Substitutions in a minibinder against peptidyl-tRNA hydrolase

The target is peptidyl-tRNA hydrolase: MNDYINYIETFDSSNAFKYTQNIIVRLDLNLSRGKLCAQVAHAAVEASENARVHKPIWWEGWMKEGQRKIVLYVNTLEELLRLKCEAEKLNLPIALIKDKGLTELPPETVTCLAIGPAPIELVDKITGKLKLLK

The starting binder is: QPLTDNDIEYIMDGFYKQVDEALEKYKNDPKKQKEIEEKKEEIYKEMVQVFRENPNDLEKAKSKVNELEKRFEQ

All structures and binding effects described here are predicted by computation, and none has been measured.

The first candidate carries Tyr16Phe in the binder's first helix, and predicted affinity decreases sharply. In the starting design, Tyr16 lies against target Arg82 and Cys85, whereas the variant cannot be placed reliably on the target. Phenylalanine lacks only the hydroxyl, which suggests that this group matters. The starting design remains the template, the running best on which each candidate is built.

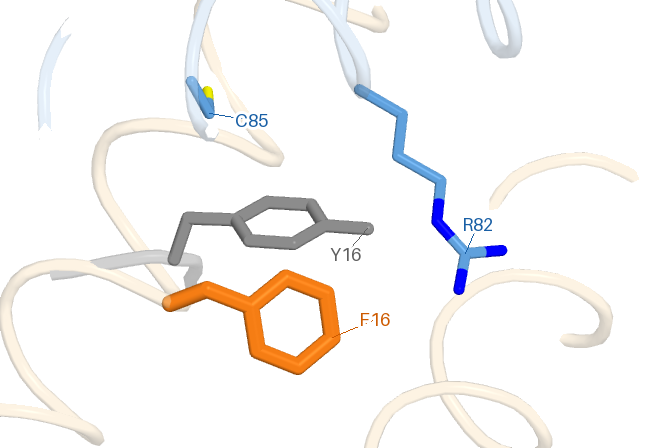
Tyr16Phe is overlaid on the template pose near target Arg82 and Cys85, with the old side chain gray, the new one orange and target residues blue. Throughout, dashed lines are the polar contacts of just the one model drawn; the discussion ignores those that don't recur across predictions.

Combining Asp5Pro and Tyr16Glu in the first helix is predicted to be strongly deleterious. Binder Asp5 forms a salt bridge with target Arg26, touches Leu77 and Val110, and hydrogen bonds to the Val110 backbone. Proline lacks its carboxylate, and glutamate lacks the ring of Tyr16. No dependable binding mode emerges, and either substitution could be responsible.

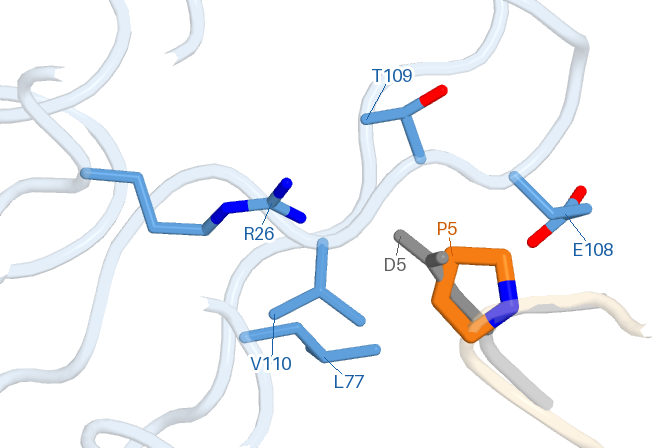
Asp5Pro is overlaid on the template pose near target Arg26, Leu77 and Val110.

With Ile8Tyr, also in the first helix, the binder greatly underperforms in silico. Isoleucine makes a hydrophobic contact with target Leu77. The larger ring may not fit there, although the variant's placement is too uncertain to show this.

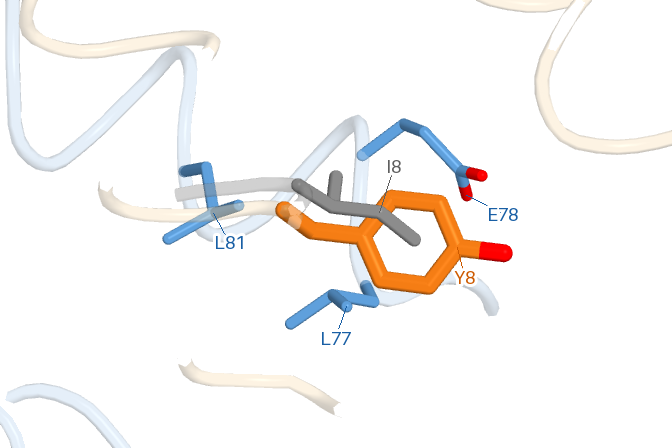
Ile8Tyr is shown with target Leu77, Glu78 and Leu81.

The next candidate pairs Pro2Lys, in the N-terminal loop, with Gly14Val, in the first helix, and predicted affinity increases greatly. Neither position contacts the target consistently before or after, so contacts do not explain the gain. Replacing a flexible glycine may steady the helix, but the two effects are not separated. This candidate becomes the template.

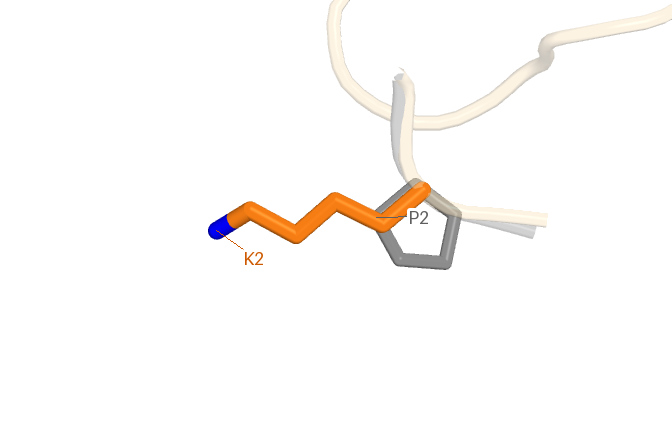
Pro2Lys is shown, with no target residue near enough to be drawn.

Val48Ile, in the second helix, is predicted to be highly deleterious. Both side chains rest against target Glu78, so the contacts offer no clear cause. There may be little room for an extra methyl group.

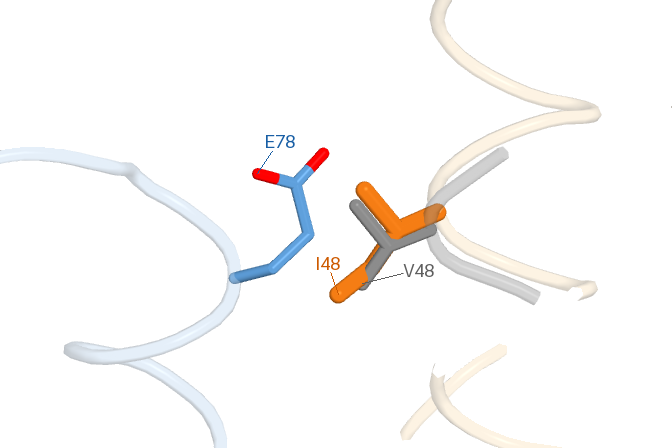
Val48Ile is shown beside target Glu78.

When Ile8Arg and Tyr16Gln are made together, predicted affinity decreases steeply. In this template, Ile8 touches target Leu77 and Leu81. Arginine keeps only Leu77 and brings a positive charge near target Arg26, while Gln16 retains target Cys85 but loses Arg82. Elsewhere, binder Met12 also loses Arg82 and binder Asp20 stops lying against target Lys89. Binder Asp5 gains target Thr109, and binder Asp13 is no longer close to the like charge of target Glu88. Poorer packing and the new repulsion plausibly outweigh these gains.

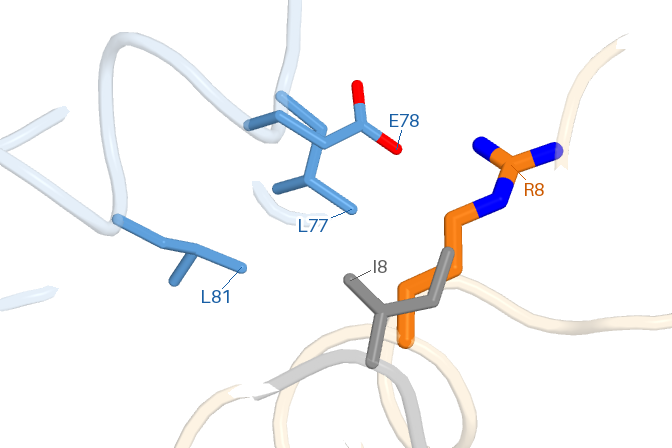
Ile8Arg is shown with target Leu77, Glu78 and Leu81.

A candidate with Asn6Leu and Ile8Asp, both in the first helix, underperforms by a wide margin in silico. Leucine cannot reproduce the hydrogen bond from Asn6 to target Lys98, and aspartate would put a charge against target Leu77 and Leu81. Either could be costly, but the model gives no trustworthy complex to inspect.

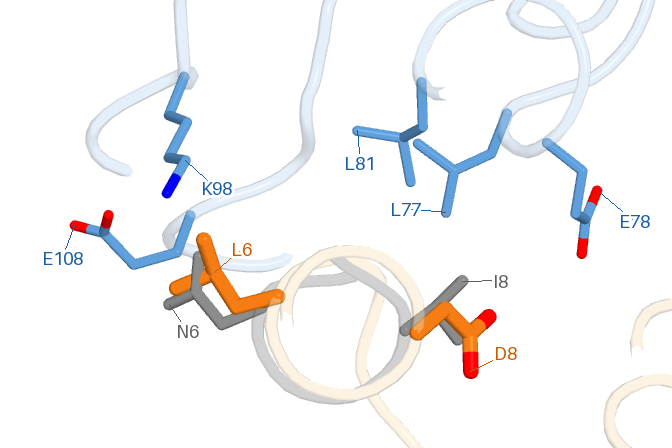
Ile8Asp and Asn6Leu are overlaid on the template pose near target Leu77, Leu81, Lys98 and Glu108.

Tyr16Phe, now made in the template containing Lys2 and Val14, is predicted to be strongly deleterious. Tyrosine sits against target Arg82 and Cys85 here too, and phenylalanine again leaves the binding mode unresolved. The same outcome in two backgrounds strengthens the inference that the ring alone is insufficient.

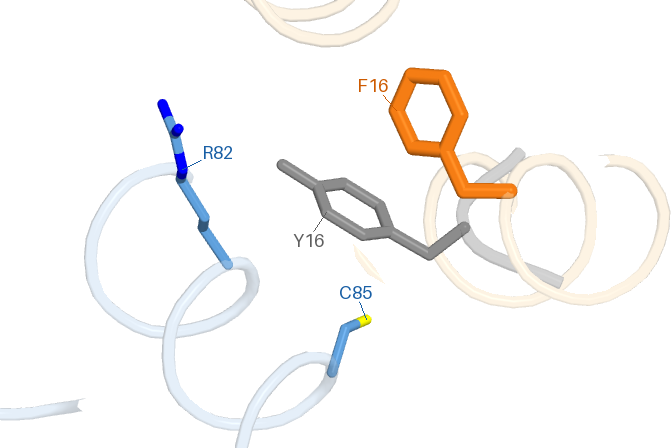
Tyr16Phe is overlaid on the template pose beside target Arg82 and Cys85.

Asp5Arg produces a large decrease in predicted affinity. Aspartate pairs with target Arg26 and accepts a hydrogen bond from the Val110 backbone, and arginine suits neither role. The variant has no reliable placement, but together with the earlier proline candidate it suggests that this site favors a carboxylate.

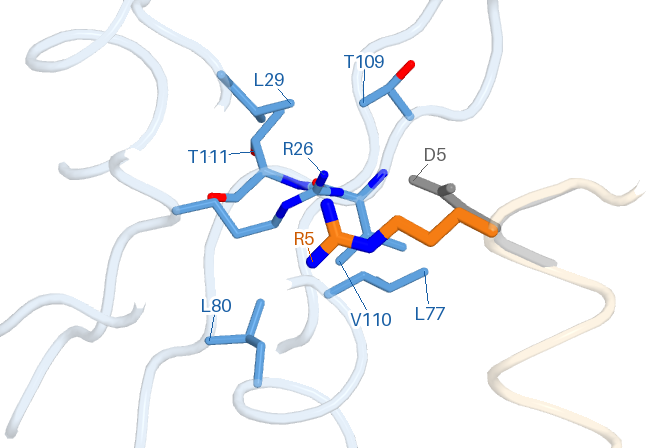
Asp5Arg is overlaid on the template pose near target Arg26, Leu77, Thr109 and Val110.

In the second helix, Arg52Lys is predicted to be severely deleterious. Arg52 only grazes target Thr76, and lysine preserves its charge, yet the model no longer settles on a convincing complex. So faint a contact does not account for the result.

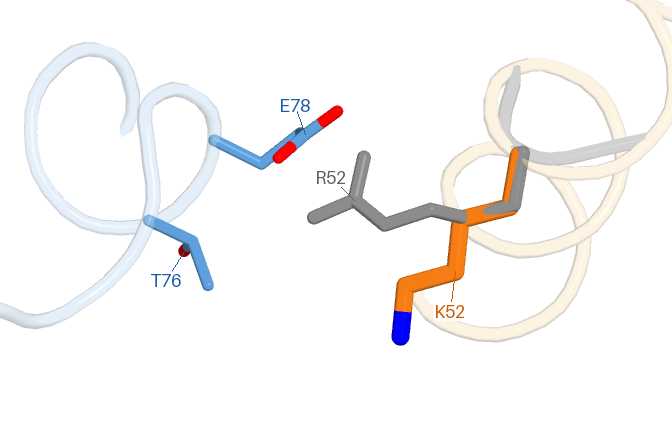
Arg52Lys is overlaid on the template pose near target Thr76 and Glu78.

The first-helix substitution Asp13Ser greatly underperforms the template in silico. Asp13 forms a salt bridge with target Lys84 while lying near the negative Glu88. Serine makes no lasting contact, and binder Met12 loses target Arg82, although binder Asn6 gains target Glu108. The salt bridge appears to be worth more than relief from the nearby repulsion.

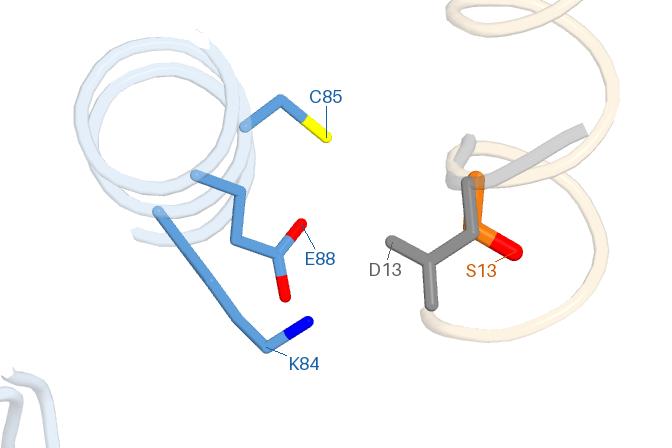
Asp13Ser is shown with target Lys84, Cys85 and Glu88.

Predicted affinity decreases sharply with Met12Leu and Val48Met, in the first and second helices respectively. Met12 spans target Glu78, Leu81 and Arg82, and Val48 also meets Glu78. Branched leucine may fit less well than flexible methionine, or the longer residue at 48 may crowd the site. The complex is uncertain, and neither substitution is isolated.

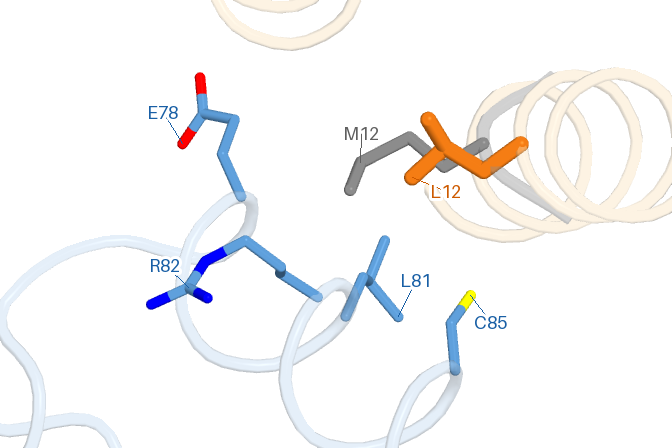
Met12Leu is shown with target Glu78, Leu81, Arg82 and Cys85.

Asp13Leu is predicted to be highly deleterious. Leucine cannot form the salt bridge to target Lys84, and the variant finds no dependable position. Since a small polar residue and a hydrophobic one both fare poorly here, the negative charge is probably what counts.

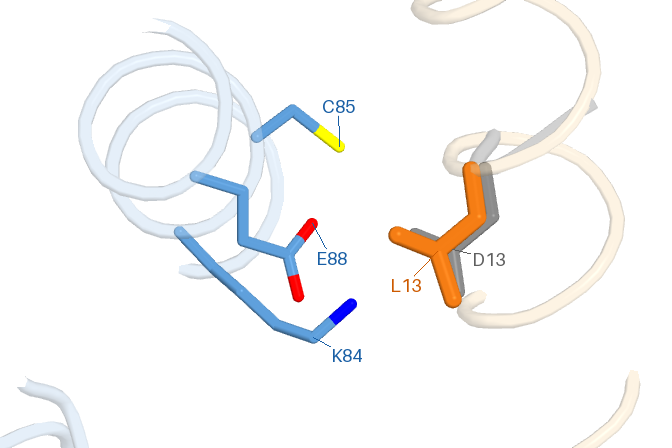
Asp13Leu is overlaid on the template pose near target Lys84, Cys85 and Glu88.

Asn6Asp together with second-helix Glu41Gln underperforms heavily in silico. In the template, Asn6 hydrogen bonds to target Lys98 and Glu41 forms a salt bridge with target Arg82. Glutamine gives up that charge pairing, while aspartate might attract Lys98 but repel nearby target Glu108. Without a credible complex or single substitutions, the cause stays open.

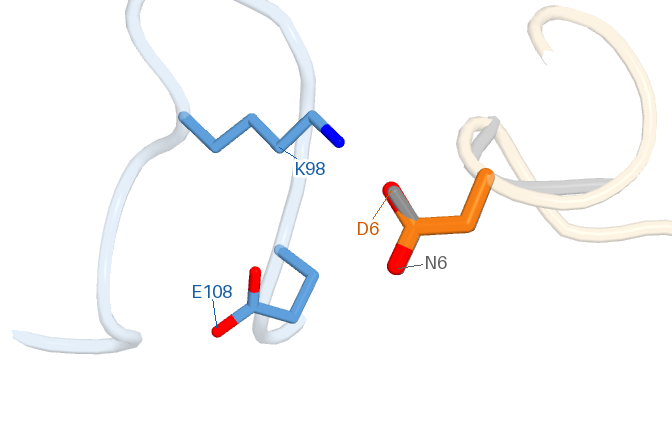
Asn6Asp is overlaid on the template pose near target Lys98 and Glu108.

Lys40Glu, in the second helix, is predicted to be beneficial. Lysine holds a positive charge close to target Arg82, whereas glutamate forms a salt bridge with it. Turning repulsion into attraction likely explains the gain, even though binder Asp20 loses its salt bridge to target Lys89. This candidate becomes the template.

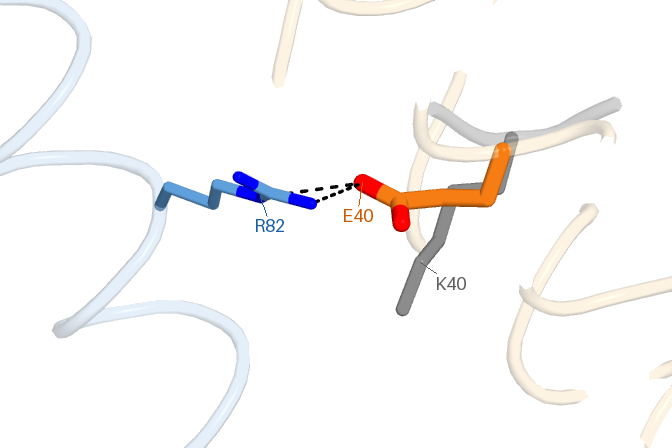
Lys40Glu is shown beside target Arg82.

With Ile8Gln, predicted affinity decreases greatly. Glutamine still touches target Leu77, but binder Met12 loses target Glu78. New contacts from binder Glu9 to target Lys84 and Leu96, and a hydrogen bond from binder Tyr44 to the Glu78 backbone, do not compensate. Every replacement tried at position 8 is more polar than isoleucine, consistent with a preference for an aliphatic side chain.

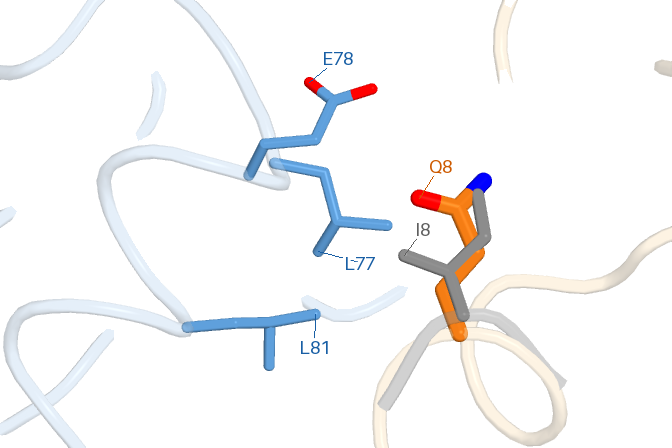
Ile8Gln is shown with target Leu77, Glu78 and Leu81.

Arg52Gly is predicted to be deleterious. The marginal contact with target Thr76 disappears, which explains little. Glycine may loosen the helix, but the earlier lysine result suggests that something specific to arginine also contributes.

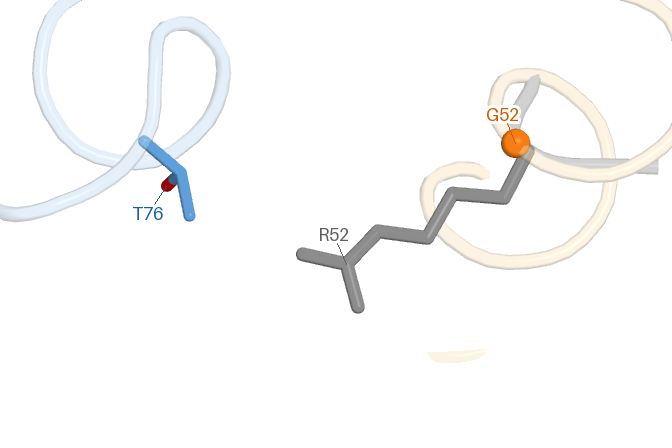
Arg52Gly is shown near target Thr76.

The best design carries Pro2Lys, Gly14Val and Lys40Glu, and it far outperforms the starting binder in silico, with a confidently predicted interface. Its sequence is: QKLTDNDIEYIMDVFYKQVDEALEKYKNDPKKQKEIEEKEEEIYKEMVQVFRENPNDLEKAKSKVNELEKRFEQ

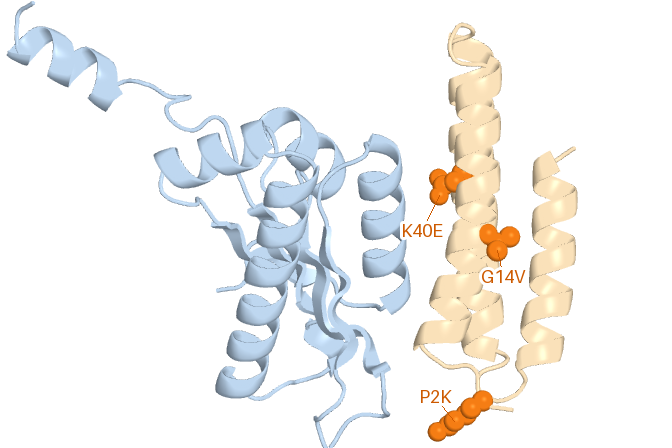
The final complex is shown with the target pale blue, the binder pale orange, and the Pro2Lys, Gly14Val and Lys40Glu side chains as orange spheres.

Against this target, the predictions favor acidic binder residues facing its basic ones. Binder Asp5 pairs with target Arg26, Glu9 with Lys84 and Lys98, Asp13 with Lys84, and both Glu40 and Glu41 with Arg82. Binder Asn6 adds a hydrogen bond to Lys98.

They also favor close packing along the target helix. Binder Ile8 meets Leu77, flexible Met12 covers Glu78, Leu81 and Arg82, and compact Val48 joins aromatic Tyr44 and Phe51 around Glu78. Binder Tyr16 lies against Arg82 and Cys85 and, in the final model, hydrogen bonds to Arg82, which may explain the preference for its hydroxyl. The roles of Glu9, Tyr44 and Phe51 rest on modelled contacts alone.

Outside the main interface, the predictions support keeping binder Lys2 and Val14 as a pair and retaining Arg52. They disfavor positive charge near target Arg26 or Arg82, loss of the acid at binder position 13, polar replacements for Ile8, and even the conservative Tyr16Phe and Val48Ile.